Engineer: A methionine sits in the middle of a largely hydrophobic helical patch on this target, a class I SAM-dependent methyltransferase from Actinomycetes.

The target sequence is: MKVTPAMVGRQVRFMARSAVYIARHPASGRELPRLVRTRGRGTMHLRLPWLPFRVIDRLEQAVGPGSRVFEYGGGGSTLWFLDRGAEVVTVEHHEGWAAALRDRIRSEHWVLHAIPDDGPHPEAYESYVASIGEYPDDHFDVVVVDGRSRAACVRAAAPKVRPGGLLVVDDVDRERYAAAMDEVDWPREDVVGFAPAKPSLAFTGVLRRPDAVGA

The starting minibinder, 69 residues long, is: MEEEDEKKELAKYLKKEAEKLIKHMKKSGFSEKNLKNEAKLFTLLFKEMFGDPELTEQFAKSLKKAIKQ

Backbone model:
Amino acid sequence: MKVTPAMVGRQVRFMARSAVYIARHPASGRELPRLVRTRGRGTMHLRLPWLPFRVIDRLEQAVGPGSRVFEYGGGGSTLWFLDRGAEVVTVEHHEGWAAALRDRIRSEHWVLHAIPDDGPHPEAYESYVASIGEYPDDHFDVVVVDGRSRAACVRAAAPKVRPGGLLVVDDVDRERYAAAMDEVDWPREDVVGFAPAKPSLAFTGVLRRPDAVGA
Amino acid sequence: MEEEDEKKELAKYLKKEAEKLIKHMKKSGFSEKNLKNEAKLFTLLFKEMFGDPELTEQFAKSLKKAIKQ
């Protein structure tokens, strides 16, 4: 790989932004050694979500045997959730990636819905977004939004998260998703931090549905 | 030959970026101890990102020099 000034500039800007973040949030500085240990490996190999380490740690407390998880977009997270004994539903739009997941993952606790992006078929993304609608309200302990049409997915997912459950929105462009995130009027933590093998800071929103009665 | 000129220009660029990084960290309130600790971790990250020992050594030296300024 030929190293260019642009590549160096991006990495040093990443380091500068990381330093500012660490100065404001000193606990996040402990995530940098974790990132270094994962660098050069894919999340499927690591069997880890492509989410900030702080979010992974939070999910580790929320997910265990029998937990119900729905994810828009699959990968290392799918393996990680299954390793923790969760029942996982994955919706994936990219046919090549869906095929790769099927080849890699063998579990009775995993359901994959491949809903491909068909360019001339406008309902392809509507079916993708709406796929969680086949499940009862209050059904999932965790929903992860990490695919296409994230604002619409957030709106579709909210009623499907049980009281006390989590709605996790990865790679948040706050301006593009702001209305959808604000409409889900739940306690929210925006996490900026390091993620396994990620060469940039991850921006993830974690919404927690209030507990039932007296929440 | 043109590759060697590009490496020299890259090294100059790298030195400037390392100086900017350390200056920025000092303004953000990092102590000298914390600057040294973070510089070590950033050097390791740089090594893993690029896999170029000479460039990594240049980056590390530039960071160390900037910290002492």
């Amino acid at each position: 790989m030929k190293v260019t000034p642009a590549m160096v500039g991006r990495q040093v800007r990443f380091m500068a932004r990381s330093a500012v973040y660490i100065a404001r949030h000193p606990a996040s500085g402990r995530e940098l050694p974790r990132l270094v240990r994962t660098r050069g490996r894919g999340t499927m190999h690591l069997r880890l979500p492509w989410l900030p380490f702080r979010v992974i740690d939070r999910l580790e407390q929320a997910v265990g045997p029998g937990s119900r998880v729905f994810e828009y977009g699959g990968g290392g997270s799918t393996l990680w959730f299954l390793d923790r004994g969760a029942e996982v539903v994955t919706v994936e739009h990219h046919e090549g990636w869906a095929a790769a997941l099927r080849d890699r993952i063998r579990s009775e606790h995993w359901v994959l819905h491949a809903i491909p992006d068909d360019g001339p078929h406008p309902e392809a993304y509507e079916s993708y977004v709406a796929s969680i609608g086949e499940y009862p309200d209050d059904h999932f302990d965790v929903v992860v939004v990490d695919g296409r049409s994230r604002a619409a997915c957030v709106r579709a997912a909210a009623p499907k998260v049980r009281p006390g459950g989590l709605l996790v929105v990865d790679d948040v462009d706050r301006e593009r998703y702001a209305a959808a995130m604000d409409e889900v009027d739940w306690p929210r933590e925006d996490v900026v931090g390091f993620a396994p093998a990620k060469p940039s800071l991850a921006f993830t929103g974690v919404l927690r549905r209030p507990d039932a009665v007296g929440a | 030959m043109e590759e060697e000129d590009e490496k020299k220009e890259l090294a100059k660029y790298l030195k400037k970026e390392a100086e900017k990084l350390i200056k920025h960290m000092k303004k953000s309130g990092f102590s000298e101890k914390n600057l040294k600790n973070e510089a070590k971790l950033f050097t390791l990250l740089f090594k893993e990102m690029f896999g170029d020992p000479e460039l990594t050594e240049q980056f590390a030296k530039s960071l160390k020099k900037a910290i002492k300024q």

How do they meet?

Analyst: All structures and outcomes here are computed rather than measured, so real binding may differ. That methionine, target Met15, touches binder Leu21, Phe42, Phe46 and Phe59. The binder's first helix follows the target from Lys2 to Val20, and the next loop meets target Ala19, Ile22 and Ala23. Its second helix also reaches the target stretch from Leu32 to Arg39.

Engineer: If the binder carried E38R, in its second helix, would it lose grip on the target?

Analyst: Yes, its grip is predicted to loosen. Binder Glu38 only grazes target Ile22 and Leu32, and the arginine mutant cannot be placed reliably. A long, positive side chain may suit those hydrophobic neighbours poorly. The starting design remains the current lead.

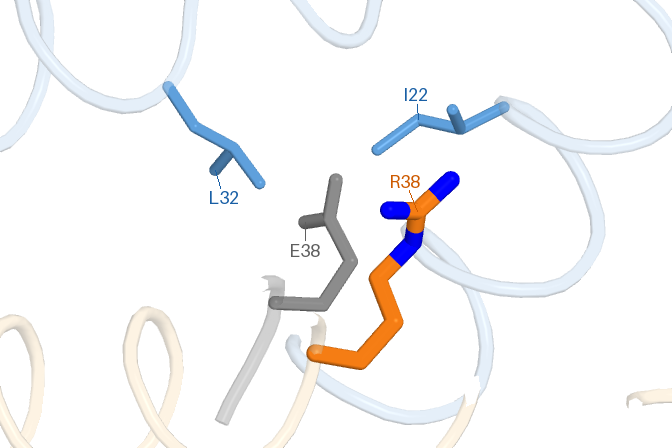
E38R is shown with the old side chain in gray, the new one in orange, and target Ile22 and Leu32 in blue. Here and below, any dashes link polar atoms that lie close in one sampled model; only those that persist from model to model count as bonds in the text.

Engineer: Does K61E make the binder stick better?

Analyst: No, predicted binding stays roughly where it was. Neither lysine nor glutamate at this third-helix position keeps contact with the target, which probably explains why reversing the charge matters so little. The mutation is not kept.

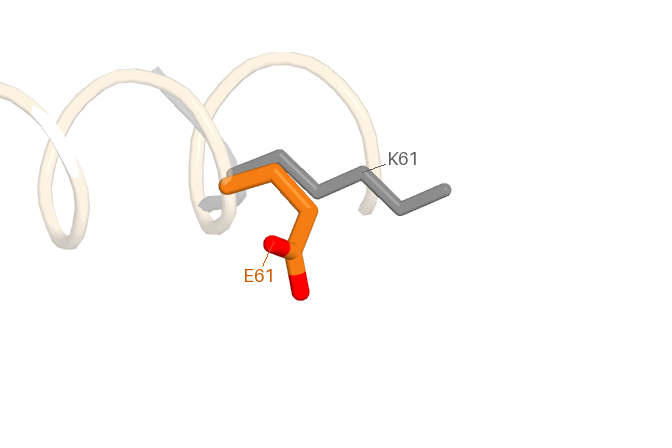
K61E is shown with no target residue near enough to draw.

Engineer: What's the binding verdict on Y13E?

Analyst: Unfavorable: weaker binding is expected. Binder Tyr13, in the first helix, lies against target Pro5, Val8 and Gly9. Glycine has no side chain, leaving room for a broad ring. The mutant's placement is uncertain, but a smaller, charged glutamate probably cannot cover that nonpolar surface as well. Tyr13 stays.

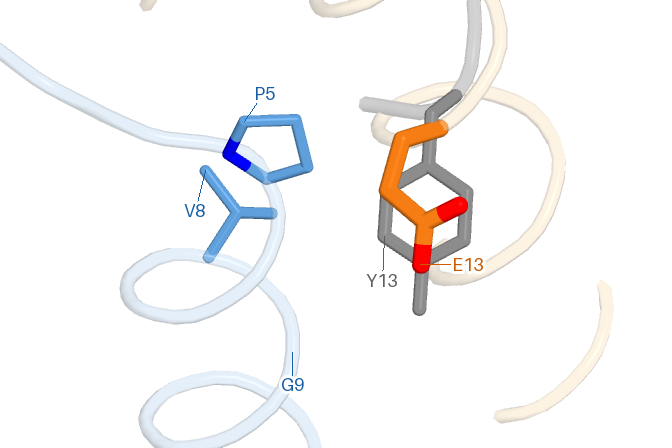
Y13E is shown beside target Pro5, Val8 and Gly9.

Engineer: Is complex formation favored or disfavored by F30Y?

Analyst: Favored, according to the prediction. In the binder's loop, Phe30 rests on target Ala19, Ile22 and Ala23. Tyrosine gives up Ile22 but keeps both alanines and forms a hydrogen bond to the backbone of Ala19. Binder Phe42 also gains contact with that alanine. The added hydroxyl plausibly anchors a ring that already fits. This mutant becomes the current lead.

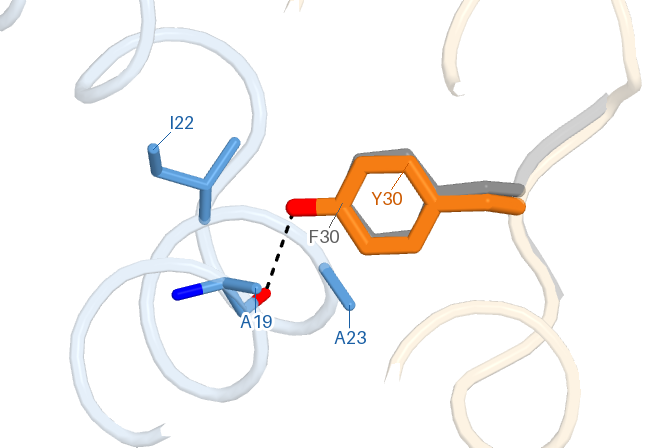
F30Y is shown beside target Ala19, Ile22 and Ala23.

Engineer: Would adding K68N cost the binder any grip?

Analyst: No, its modelled grip stays about the same. The position lies at the end of the binder's third helix, where neither lysine nor asparagine steadily touches the target. The current lead keeps Lys68.

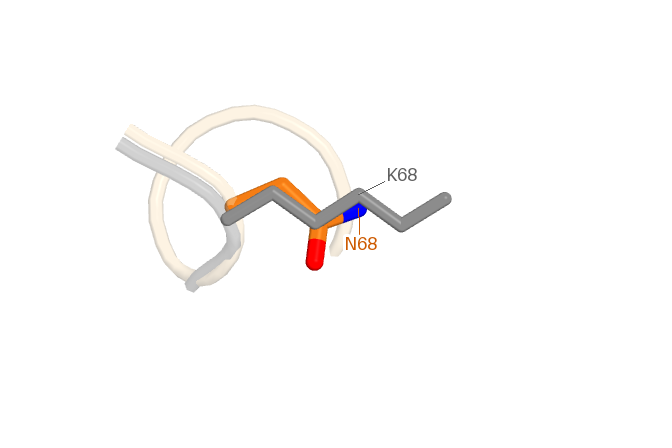
K68N is shown with no target residue in drawing range.

Engineer: Does E48K help the binder stick?

Analyst: Yes, it improves predicted binding. Binder Glu48, in the second helix, leans on target Arg39. Lysine preserves that contact and adds a hydrogen bond to the backbone of target Val36. Charge alone would argue for glutamate beside arginine, but lysine can donate a hydrogen bond to a backbone carbonyl, and that may matter more here. E48K joins F30Y in the current lead.

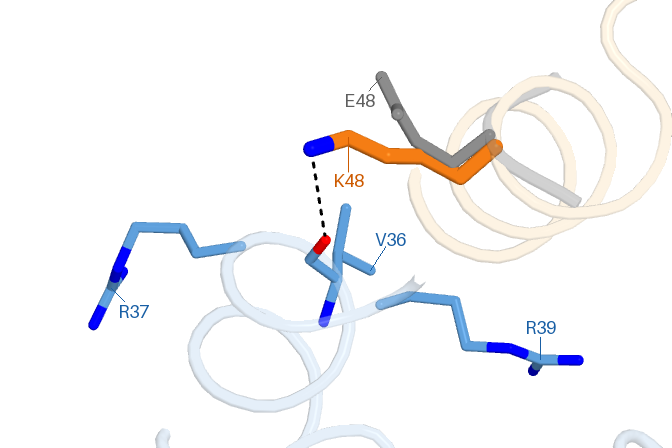
E48K is shown beside target Val36, Arg37 and Arg39.

Engineer: What's the verdict on L41V?

Analyst: Unfavorable: computed binding is weaker. From the second helix, binder Leu41 reaches target Leu32 and Pro33, whereas the shorter valine reaches only Leu32. Binder Glu38 also loses its contact with target Ile22. Reduced packing is a likely cause, and the mutant is set aside.

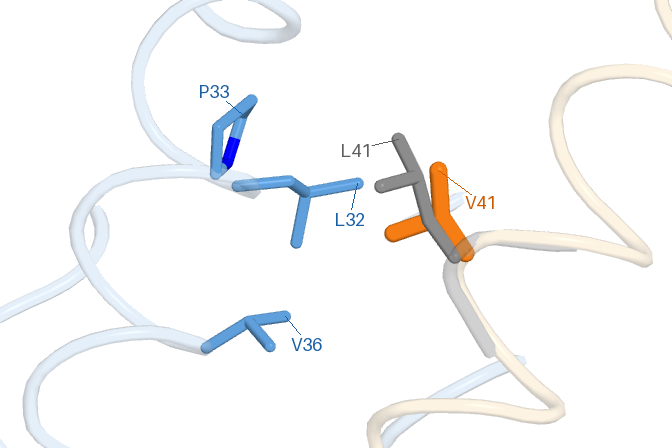
L41V is shown beside target Leu32, Pro33 and Val36.

Engineer: Does E9A favor or disfavor the complex?

Analyst: Neither; formation is predicted to be essentially unaffected. Binder Glu9 belongs to the first helix, which runs along the target, yet it makes no lasting contact, and neither does alanine. The mutation is not carried forward.

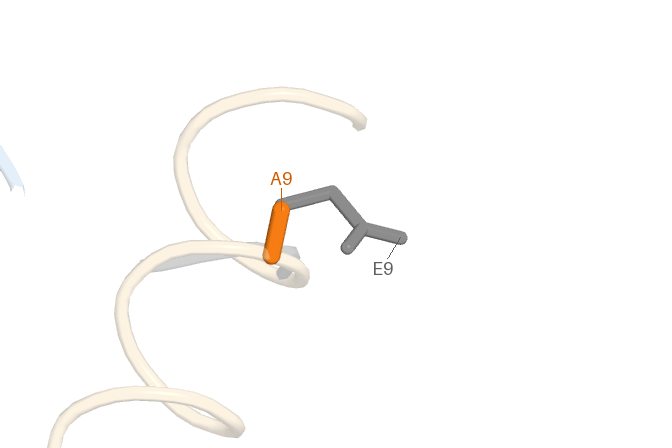
E9A is shown with no target residue close enough to appear.

Engineer: With F42Y, L44Y and L45M together in the second helix, would the binder lose grip?

Analyst: Yes, its grip is expected to loosen. Binder Tyr42 adds hydrogen bonds to the backbone of target Met15 and Ala19 while losing Ser18, and binder Tyr44 settles on target Val36, which leucine only brushed. However, binder Leu45 spans target Phe14, Met15, Leu35, Val36 and Arg39, and methionine lets go of Leu35 and Arg39. Among other shifts, binder Phe46 leaves target Met15 and binder Lys48 stops packing against target Arg39. The losses may outweigh the new bonds, though no single mutation can be blamed. None is kept.

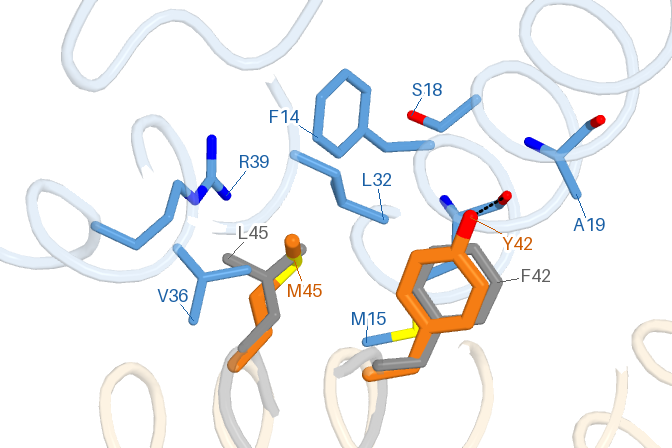
L45M and F42Y are shown with target residues including Phe14, Met15, Ala19, Val36 and Arg39.

Engineer: Does combining E38S, L45F and M49Y make the binder stick better?

Analyst: No, it makes predicted binding worse. Along the binder's second helix, Ser38 loses glutamate's contact with target Ile22, and Phe45 trades target Val36 for Pro199. Binder Tyr49 lies against target Gln11, Arg39 and Pro199, where methionine made only glancing contacts. Larger rings can touch new residues without fitting better, but the three effects are not separable here. The current lead stands.

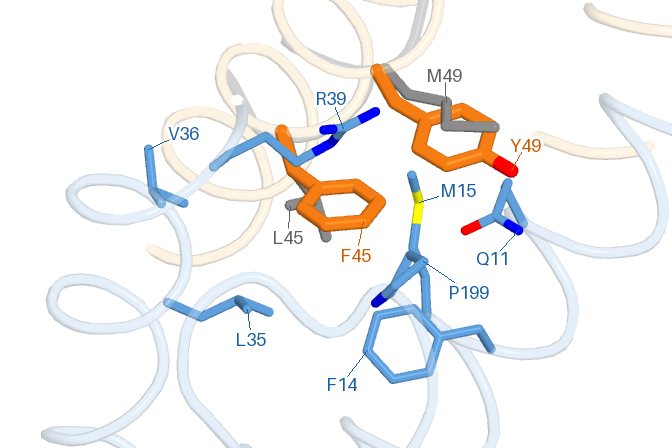
L45F and M49Y are shown with target residues including Gln11, Phe14, Leu35, Arg39 and Pro199.

Engineer: What's the binding verdict on L45F alone?

Analyst: Strongly unfavorable: far weaker binding is predicted. Binder Leu45 nestles between two target helices, one bearing Phe14 and Met15, the other Leu35 and Val36. With phenylalanine, no dependable arrangement emerges, so a rigid ring may be an awkward shape for that hollow. It does find a place alongside E38S and M49Y, suggesting that its surroundings matter. Leu45 stays.

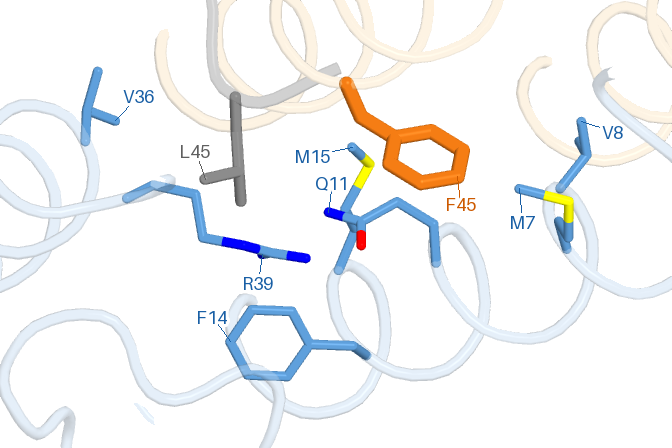
L45F is laid onto the earlier design's pose, near target residues including Gln11, Phe14, Met15, Val36 and Arg39.

Engineer: Is complex formation favored or disfavored by L21M?

Analyst: Disfavored, and by a large predicted margin. Binder Leu21, in the first helix, contacts target Val12, Met15 and Ala16, as does methionine. Elsewhere, binder Leu45 loses target Phe14 and binder Leu55 loses target Val3. The unbranched, flexible chain might shift how the binder sits, but the contacts do not explain so large a drop. Leu21 is retained.

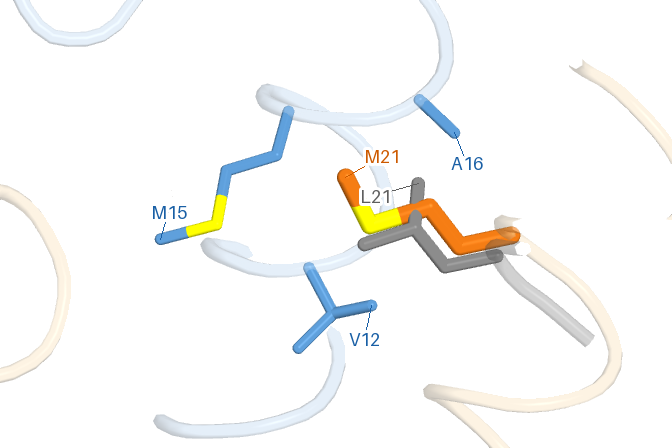
L21M is shown beside target Val12, Met15 and Ala16.

Engineer: If the S28T mutant were made, would it lose grip?

Analyst: No, its expected grip is about the same. At the end of the binder's first helix, serine and threonine both just skim target Val20 and Ala23. Binder His24 regains contacts with target Ala16 and Val20 that lapsed with E48K, without evident benefit. S28T is not adopted.

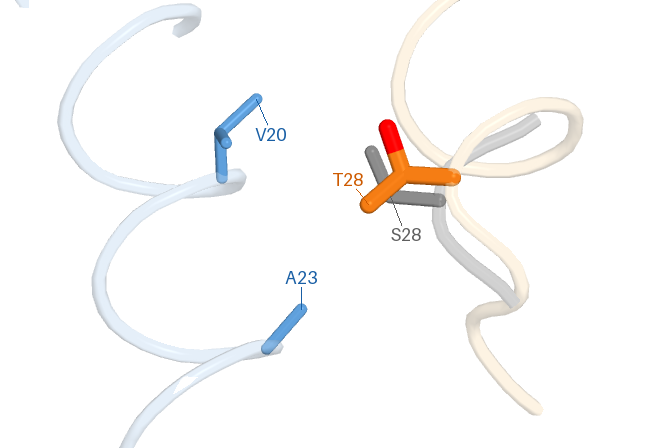
S28T is shown beside target Val20 and Ala23.

Engineer: Does the binder stick better with L45R?

Analyst: No, predicted binding is far worse. Leucine's contacts with target Phe14, Met15, Leu35, Val36 and Arg39 give way to a complex too uncertain to interpret. Arginine would presumably bury a charge among hydrophobic groups, next to the target's own positive Arg39. The current lead is unchanged.

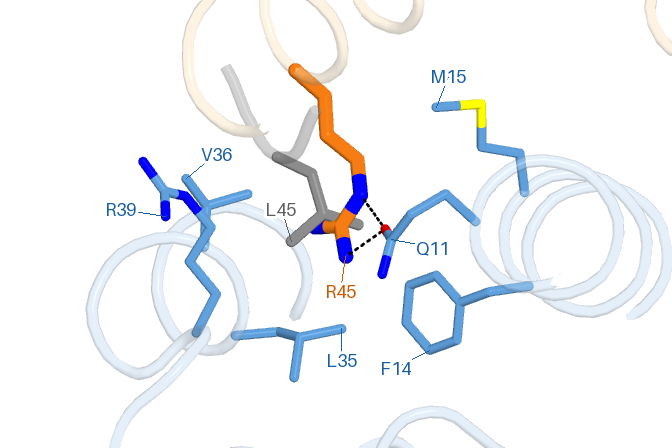
L45R is shown beside target Gln11, Phe14, Met15, Leu35, Val36 and Arg39.

Engineer: What's the verdict on M25Y?

Analyst: Unfavorable: modelled binding is much weaker. Binder Met25, in the first helix, touches target Ala19, and the tyrosine mutant has no trustworthy placement. Binder Tyr30 and Phe42 already gather around that alanine, so another ring may overcrowd it. Met25 stays.

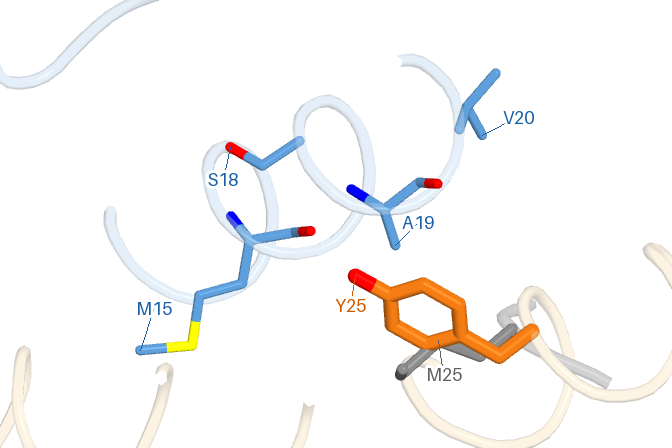
M25Y is laid onto the earlier design's pose, beside target Met15, Ser18, Ala19 and Val20.

Engineer: Do Y13D, Y30H and L41W together favor or disfavor the complex?

Analyst: They are predicted to disfavor it. Binder Asp13 scarcely reaches target Pro5 and loses Val8 and Gly9. Binder His30 keeps the backbone hydrogen bond to target Ala19 and adds Ile22, while binder Trp41 adds target Val36 to Leu32 and Pro33. Losing the ring at position 13 is a plausible cost, consistent with Y13E, but the other two mutations are not tested alone. All three are dropped.

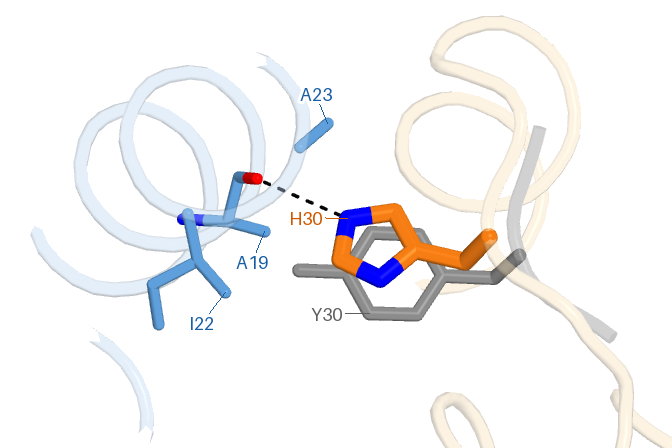
Y30H is shown beside target Ala19, Ile22 and Ala23.

Engineer: Would a mutant with E38L, L41V and K48R lose grip?

Analyst: No, its grip is predicted to tighten. Binder Leu38 meets target Ala19, where glutamate met Ile22, and binder Val41 again holds only target Leu32. Binder Arg48 hydrogen-bonds to the backbone of both target Val36 and Arg37 and lies along Arg37 and Arg39, despite the like charge of target Arg41 nearby. Binder Tyr30 gains a backbone hydrogen bond to target Ala23, although binder Phe42 loses target Leu32 and binder Leu45 loses target Phe14 and Met15.

Arginine's additional hydrogen-bond donors and a nonpolar residue at position 38 may both help, but neither is isolated. L41V is unfavorable alone, so it is either outweighed or better tolerated here. All three enter the current lead.

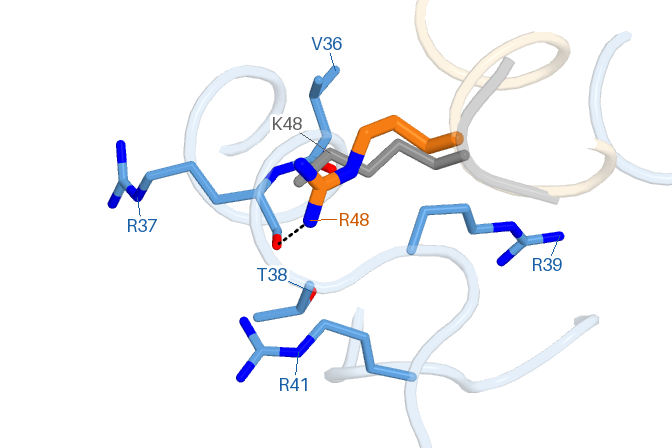
K48R is shown beside target Val36, Arg37, Thr38, Arg39 and Arg41.

Engineer: Which design comes out best overall?

Analyst: That one, which differs from the start by F30Y, E38L, L41V and E48R. It is predicted to bind far better than the starting design, with a confidently modelled interface.

Its sequence is: MEEEDEKKELAKYLKKEAEKLIKHMKKSGYSEKNLKNLAKVFTLLFKRMFGDPELTEQFAKSLKKAIKQ

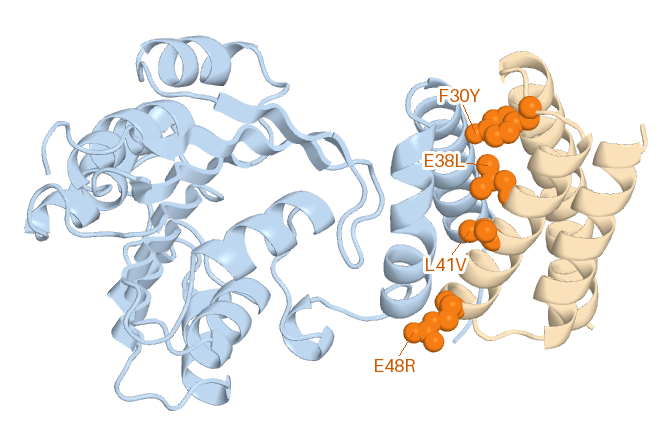
The whole final complex is shown with the target in pale blue, the binder in pale orange, and side chains that differ from the start as orange spheres.

Engineer: What does this target want from a binder?

Analyst: The predictions favor a closely fitted hydrophobic center. Binder Leu21, Phe42, Phe46 and Phe59 surround target Met15, and binder Leu45 sits against target Leu35, Val36 and Arg39. Binder Leu10, Tyr13 and Phe50 cover the target's N-terminal stretch. Leucine is preferred over every replacement tried at binder positions 21 and 45.

Around that center, they favor side chains that hydrogen-bond to the target backbone: tyrosine at binder position 30, and lysine or arginine at 48. Arg48, Leu38 and Val41 are supported only as a set.

They argue against acidic residues at binder position 13, arginine at 38 or 45, phenylalanine at 45, tyrosine at 25, methionine at 21, and shortening Leu41 on its own. The mutations at 9, 28, 61 and 68, which touch the target lightly or not at all, leave predicted binding much as it is.